User: A protein surface that mixes oily and charged groups is awkward to bind: burying the first pays, while burying the second costs unless they find partners. How does a 63-residue minibinder handle that on a zinc protease?

Target: MNTVVSLRAKLQGKDFVEKNPTTVTINTRRKLTSGEIALAKTMFKEAIDYTKVEIIRGGLFSIPTMSKNAMTPFGSIHLPNEDYDNIKDFSQDRKATNKMWFIHEMAHVWQYQLGLNTALRGLEIGARGGYSDAKAYDYDLAHDDQGKQFNQFNFEQQAELISHYYDAYYLSVQGHNYPVLHNKNVMQKTALKNVLSEFLVNPSDKKLLSQNYGSIYYNHKPKRD

Starting binder: MTEEEKALKRLKFLRNLLDKLDKGLENSPFESEESREEYKELRGSTLEYMDIINKAREKRKKQ

Backbone model:
């Protein structure tokens, strides 16, 4: 006991007089703008407590291998550094795809606040290789997923469905920076409305949350034709 | 791929992630306190998923 106390006293006395040689840096972050809240309310209405949401500079914990994409594991949106620095307000951004991206990430905020363990769901998909080649995100309402209930899609597909609905119903082809995707979403407007019908009526219903624990779209679209 | 081979591949992915999280927690005096807590939560979820996978492996061995 005396040796341990003596060593601690020495560390606190002489060698522990620091000057934090490593500064604790709080990740730069901001609240949602009023425009961003209004944009998200088009889809999520009052199902989100928007005051709890932050947009955070850097990937999850600023680990380089985890900062390539947006990540929303705990109800706040982690953006890559450059995207955080360049996008001060998604509602005013000129790129349609950035508004769609924001809606996609807000869908993860929505899932988290309704009680989905979004971090665990991301781990389940990641462990299956689902983020390679966009397998986690792909769906096919016309064929493979025809008639599928919304809660049977994985949580990434749910976010994509909501984002694609927003694109089809609220964005225009004029000035759209990805018109091929926009036209696809317009062509599938009715299918999107049908699969999202319960979400559109009451986005606060916890039964909407994904019941799919990491299945990915495994059909390697050989139909490039 | 067999169910065991799939499980081992997923466990390898999760172990590699766990190693990166542990290094981040070890070196994160420069991270925010909120980020440190998020690291701990993600680490806990990673361990939980590994436990689920290992329990399924043990169940298959009993069959």
């Amino acid at each position: 006991m005396n040796t341990v106390v003596s060593l601690r006293a020495k560390l606190q006395g002489k060698d522990f007089v620091e000057k934090n040689p490593t500064t604790v840096t709080i990740n730069t972050r901001r609240k949602l703008t009023s425009g961003e809240i209004a944009l998200a309310k088009t889809m999520f209405k009052e199902a989100i407590d928007y005051t709890k949401v932050e947009i955070i500079r850097g990937g999850l914990f600023s680990i380089p291998t985890m900062s390539k994409n947006a990540m929303t594991p705990f109800g706040s949106i982690h953006l890559p550094n450059e995207d955080y620095d360049n996008i001060k307000d998604f509602s005013q951004d000129r790129k349609a795809t950035n508004k769609m991206w924001f809606i996609h990430e807000m869908a993860h905020v929505w899932q988290y606040q309704l009680g989905l363990n979004t971090a665990l769901r991301g781990l389940e998909i990641g462990a299956r290789g689902g983020y390679s080649d966009a397998k986690a995100y792909d769906y096919d309402l016309a064929h493979d997923d025809q008639g599928k209930q919304f809660n049977q899609f994985n949580f990434e597909q749910q976010a994509e469905l909501i984002s694609h609905y927003y694109d089809a119903y609220y964005l225009s082809v004029q000035g759209h920076n990805y018109p091929v995707l926009h036209n696809k979403n317009v062509m599938q407007k009715t299918a999107l409305k049908n699969v999202l019908s319960e979400f559109l009526v009451n986005p606060s219903d916890k039964k909407l949350l994904s019941q799919n624990y990491g299945s990915i779209y495994y059909n390697h679209k050989p139909k490039r034709d | 791929m067999t169910e065991e081979e799939k499980a081992l591949k997923r466990l390898k992915f999760l172990r590699n992630l766990l190693d990166k999280l542990d290094k981040g927690l070890e070196n994160s005096p420069f991270e925010s306190e909120e980020s440190r807590e998020e690291y701990k939560e993600l680490r806990g979820s990673t361990l939980e998923y590994m436990d689920i996978i290992n329990k399924a492996r043990e169940k298959r061995k009993k069959q």

Reply: Comparing each mutant with the best design so far gives some clues. All structures and outcomes here come from prediction rather than measurement.

User: The starting binder has no reliable pose, so its E41, in helix 2, has no assignable contacts. Is E41R tolerated without loss of affinity?

Reply: Yes, and predicted affinity even improves. R41 rests against target F74 and hydrogen-bonds to target Y112. Arginine probably suits this spot because it can both lie along a ring and donate hydrogen bonds. The edit is kept.

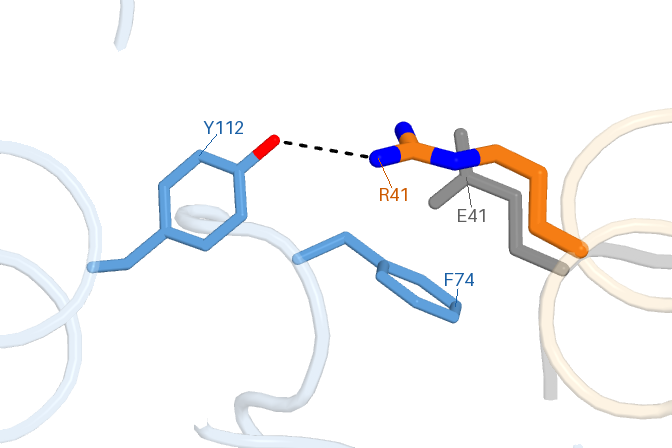
E41R beside target F74 and Y112, with the old side chain gray, the new one orange and target residues blue. Dashes in these pictures mark polar contacts in a single prediction; only those that persist from model to model count as bonds in the text.

User: Binder T46, in helix 2, grazes target L123. Does T46M favour binding or disfavour it?

Reply: It strongly disfavours predicted binding. The mutant has no dependable pose, perhaps because a longer side chain lacks room here. T46 stays.

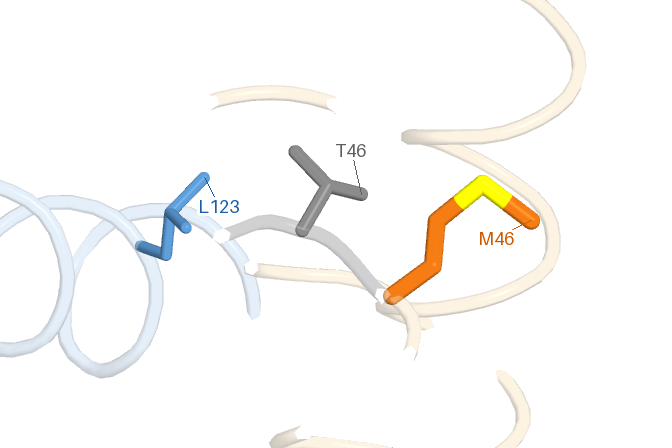
T46M laid onto the earlier pose, beside target L123.

User: In helix 1, binder F13 lies against target G126 and A127. Does the F13W mutant bind more tightly than the best design so far?

Reply: Yes, it is predicted to bind more tightly. W13 meets the same residues. Glycine and alanine leave a shallow stretch on the target helix, which the broader indole ring may cover better. W13 carries forward.

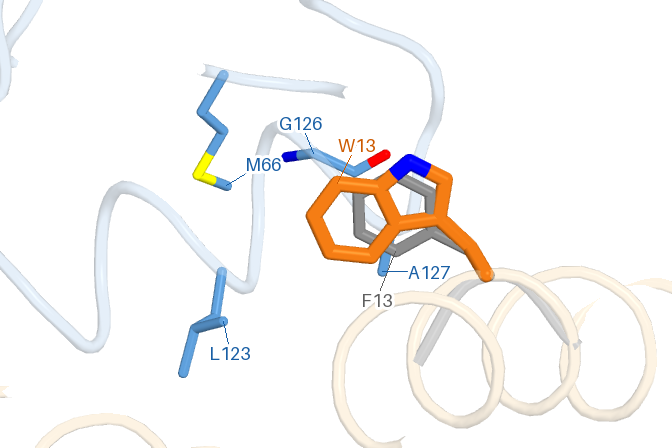
F13W in the new pose, with target M66, L123, G126 and A127.

User: Binder R10, in helix 1, contacts target A127 and R128, close to the latter's like charge. Binder P29, in the loop, brushes target T22 and V24. What is the net effect of R10E with P29F?

Reply: A large net loss in predicted binding. E10 keeps both contacts and forms a salt bridge with R128, while F29 finds no steady partner. The pose moves, separating binder E26, K40 and L42 from target K19, E18 and L60, respectively. Removing proline might reshape the loop, but neither edit is isolated, and both are dropped.

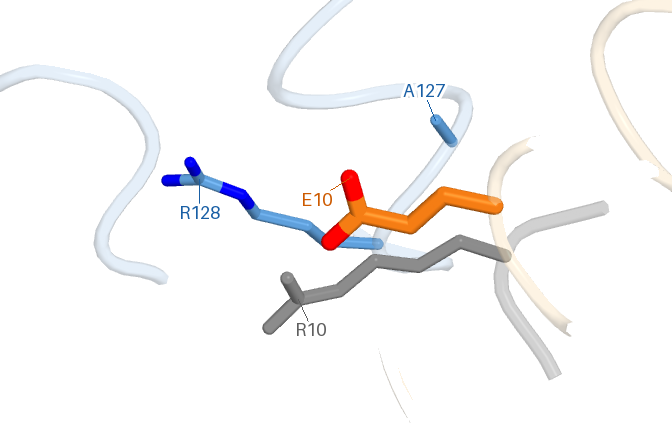
R10E beside target A127 and R128.

User: Binder L42, in helix 2, sits against target L60 and F74. What's L42F likely to do to binding?

Reply: Likely enhance it, by the prediction. F42 keeps those neighbours and reaches target F61, M71, P73, A119 and L123, apparently filling a hydrophobic pocket between loops and a helix. The binder shifts, and its L25, E26 and R36 lose contact with target F16, K19 and E18, respectively. The filled pocket seems to outweigh this, and F42 is kept.

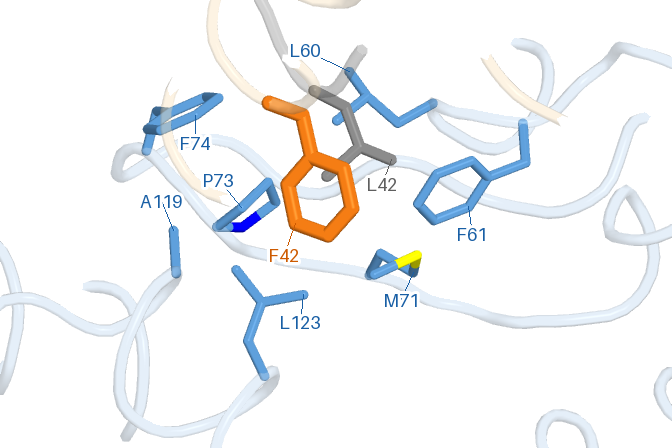
L42F among target L60, F61, M71, P73, F74, A119 and L123.

User: Binder E38, a helical turn from the pocket-bound F42, forms a salt bridge with target R29. Are E38Y and F42S together tolerated without loss of affinity?

Reply: No, predicted affinity falls sharply, and no reliable pose remains. Losing the charge pair, the buried ring or both could be responsible. Neither edit is kept.

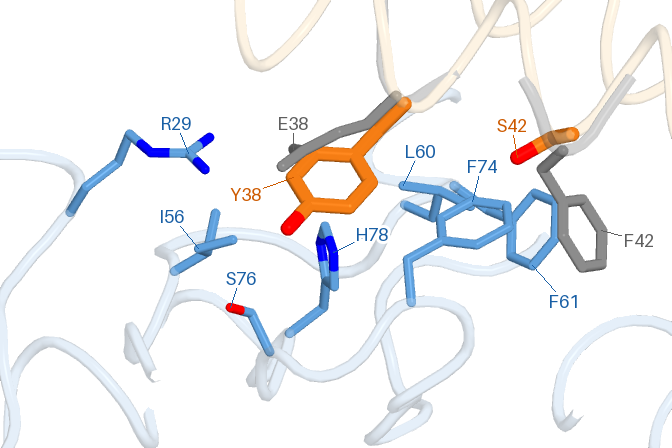
F42S and E38Y laid onto the earlier pose, with target R29, I56, L60, F61, F74, S76 and H78.

User: Binder S28, in the loop, has no steady contact, and Y39, in helix 2, skims target I63. Does S28W with Y39M favour binding or disfavour it?

Reply: The pair favours it in the prediction. W28 lightly touches target S62, and M39 settles against target F61. Flexible methionine may fit the pocket's rim better than tyrosine, though the gain cannot be assigned to either edit. Both carry forward.

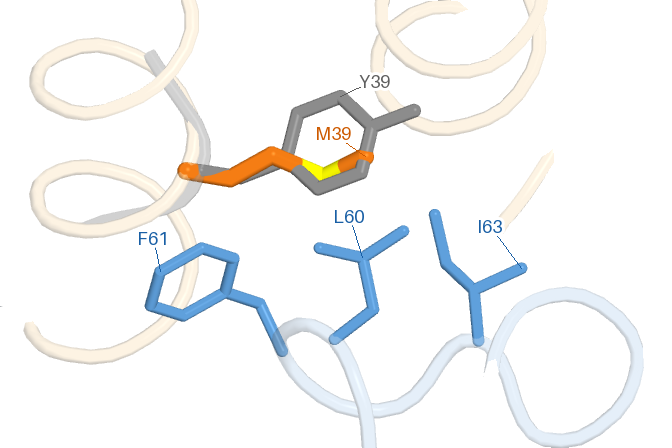
Y39M beside target L60, F61 and I63.

User: Binder T46 still just reaches target L123. Does the T46F mutant bind more tightly than the best design so far?

Reply: No, modelled binding is much weaker. F46 does press against L123, but binder S35 loses its hydrogen bond to target R29. As with methionine, extra bulk here may keep helix 2 from seating properly. T46 remains.

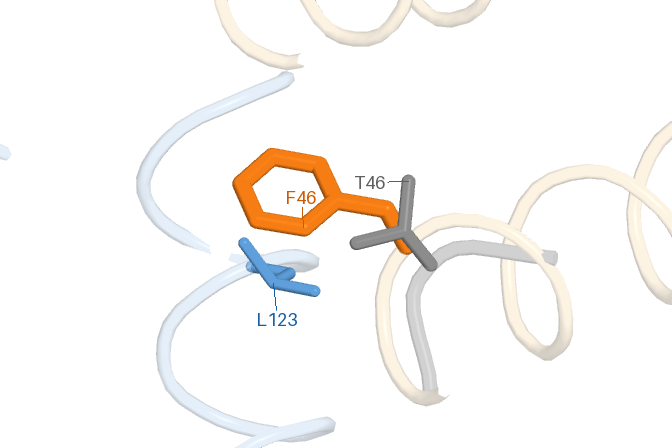
T46F beside target L123.

User: Binder R43, in helix 2, makes no lasting target contact. What is the net effect of R43E?

Reply: A large net loss in computed binding, with no trustworthy pose. The contacts do not explain it, although reversing a charge could disturb the helix or longer-range electrostatics. R43 stays.

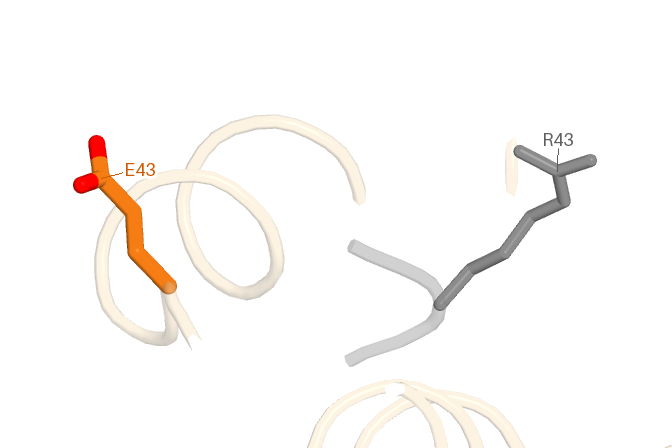
R43E laid onto the earlier pose, with no target residue near enough to draw.

User: Binder W28 only brushes target S62 from the loop. What's W28V likely to do?

Reply: It is expected to diminish binding greatly. V28 has no steady partner, and the pose shifts. Binder E3 meets target Y217, while binder A7 and R10 make new contacts with target A127, the latter a backbone hydrogen bond. R10 leaves target R128, and binder W13 leaves target G126. Tryptophan may support the loop's shape more than its light contact suggests, and it stays.

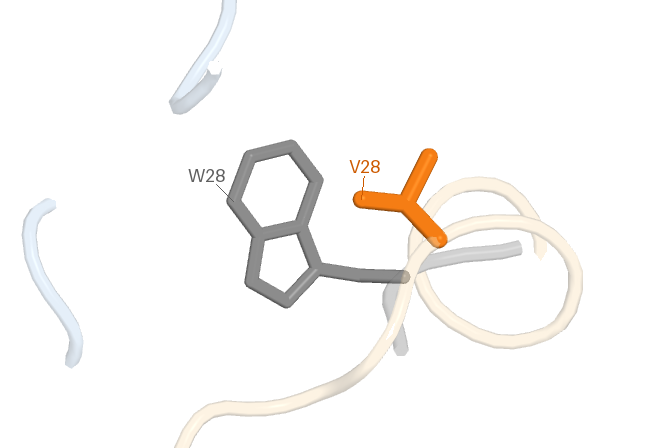
W28V in the new pose, with no target residue near enough to draw.

User: Binder G24, in helix 1, has no stable contact with the target. Is G24V tolerated without loss of affinity?

Reply: No, predicted affinity drops. V24 grazes target I63 and binder E38 gains a hydrogen bond to target H78, but binder E31 comes off target T28. The added side chain may nudge the nearby binder loop. G24 is retained.

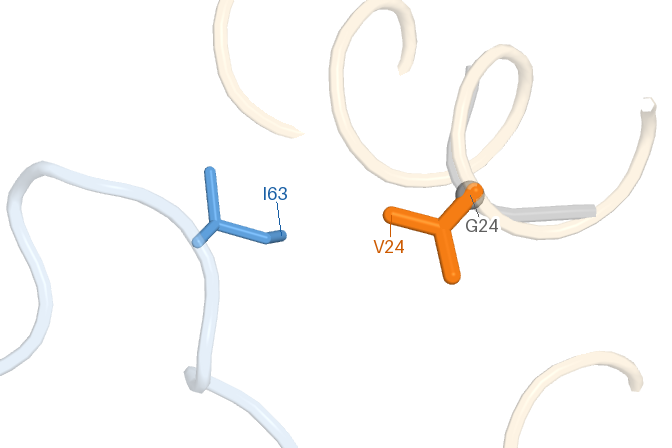
G24V in the new pose, beside target I63.

User: Binder L17, in helix 1, skims target L123, and S32, in the loop, skims target R29. Does L17Y with S32M favour binding or disfavour it?

Reply: The pair heavily disfavours modelled binding. Y17 hydrogen-bonds to the backbone of target F61 and S62 and leans on I63, while M32 meets target L7 and I26. The binder shifts, gaining contacts with target A127 but losing those of its R10 with target R128 and its W13 with target G126. The new contacts may come at the price of a better overall fit. Neither edit can be singled out, and neither is kept.

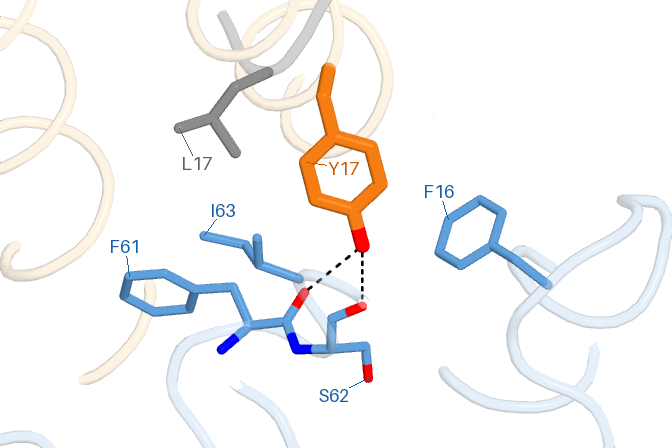
L17Y in the new pose, with target F16, F61, S62 and I63.

User: Binder G24 has no steady partner, and E38 pairs with target R29. What is the net effect of G24S with E38L?

Reply: A large predicted loss. S24 contacts target F61, while L38 cannot form the salt bridge and just reaches target L120. The pose moves, parting binder E31, S35 and M39 from target T28, R29 and F61, respectively. The missing acid is a plausible cause, but valine at position 24 also hurts, so serine may contribute. Both edits are dropped.

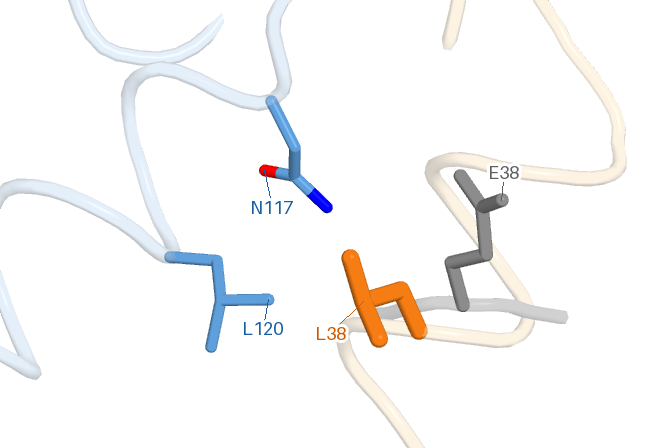
E38L in the new pose, beside target N117 and L120.

User: Binder F42 now nestles among target L60, F61, P73, F74, A119 and L123. Does the F42I mutant bind more tightly than the best design so far?

Reply: No, predicted binding is far weaker. I42 reaches only L60, F61 and F74. Binder E38 gains contacts with target F74 and H78, but binder R41 loses its hydrogen bond to target Y112. Like leucine, isoleucine seems too small to span the pocket. F42 stays.

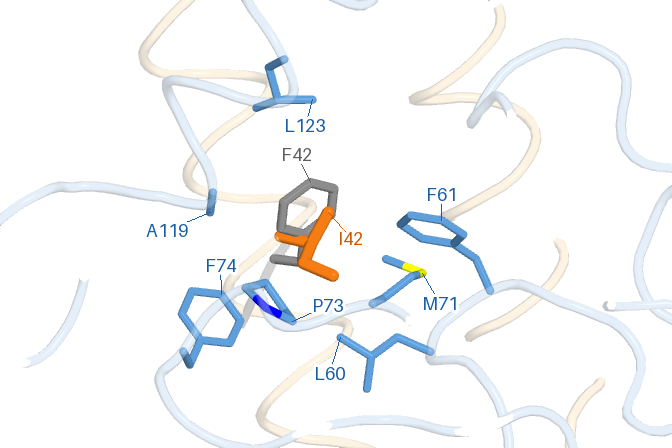
F42I among target L60, F61, M71, P73, F74, A119 and L123.

User: Binder W13 covers target G126 and A127. What's W13M likely to do?

Reply: Likely diminish binding a great deal, according to the prediction. M13 holds A127 but not G126, and the pose shifts. With tryptophan also ahead of phenylalanine, this patch appears to reward a broad, flat side chain. W13 remains.

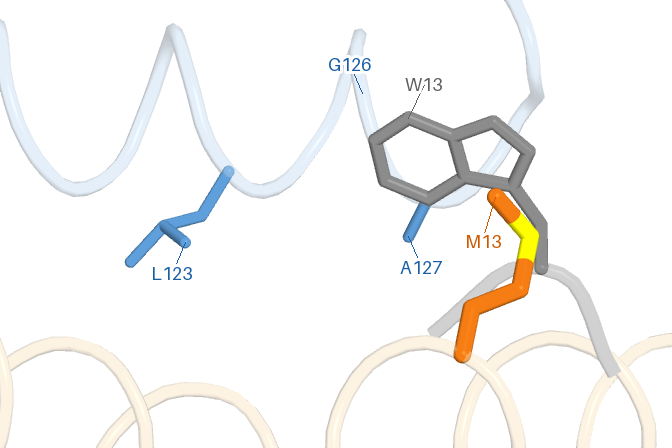
W13M beside target L123, G126 and A127.

User: Binder F42 occupies the pocket, and Y49, further along helix 2, lies on target L120, L123 and E124. Are F42V and Y49R together tolerated without loss of affinity?

Reply: No, much of the predicted affinity is lost, and the mutant has no reliable placement. Valine probably underfills the pocket, and arginine may cover the leucines poorly, but their effects cannot be separated. Neither is kept.

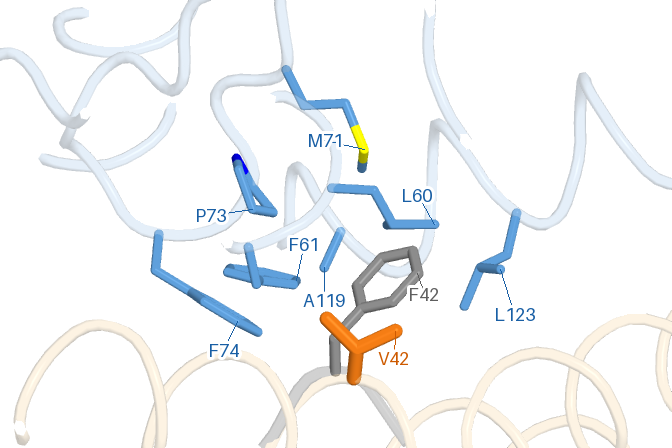
F42V laid onto the earlier pose, among target L60, F61, M71, P73, F74, A119 and L123.

User: Which design is best overall?

Reply: The one carrying F13W, S28W, Y39M, E41R and L42F. It ranks far above the start and has a confidently predicted interface.

Its sequence: MTEEEKALKRLKWLRNLLDKLDKGLENWPFESEESREEMKRFRGSTLEYMDIINKAREKRKKQ

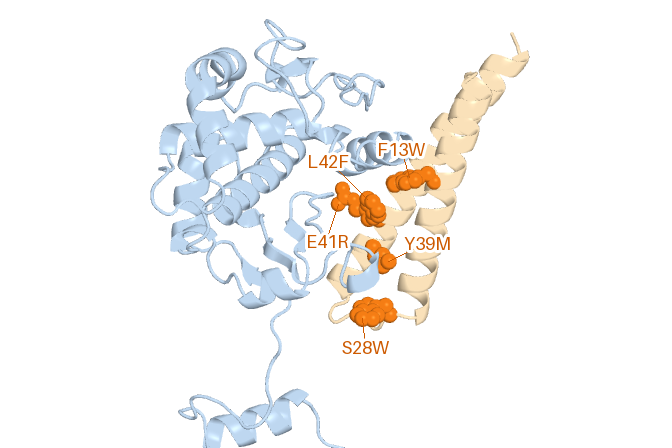
The final complex, with the target pale blue, the binder pale orange and side chains that differ from the start as orange spheres.

User: What does this target want from a binder?

Reply: The predictions favour an interface carried mainly by helix 2, with phenylalanine at binder position 42 spanning the pocket from target L60, F61, P73 and F74 to A119 and L123. Beside it, they favour arginine at 41 for target F74 and Y112, and on helix 1, tryptophan at 13 over target G126 and A127.

In the best design, binder E34 and E38 also form salt bridges with target R29, and binder S35 hydrogen-bonds to it. Binder M39 covers target F61, and binder Y49 covers target L120 and L123. This suggests acids around R29 and hydrophobic or aromatic groups flanking the pocket, though no single edit isolates these roles.

The predictions disfavour smaller side chains at binder positions 13 and 42, bulk at 46, valine at 24 or 28, and glutamate at 43. Positions with little target contact can still matter, and a new contact is best weighed against those it displaces.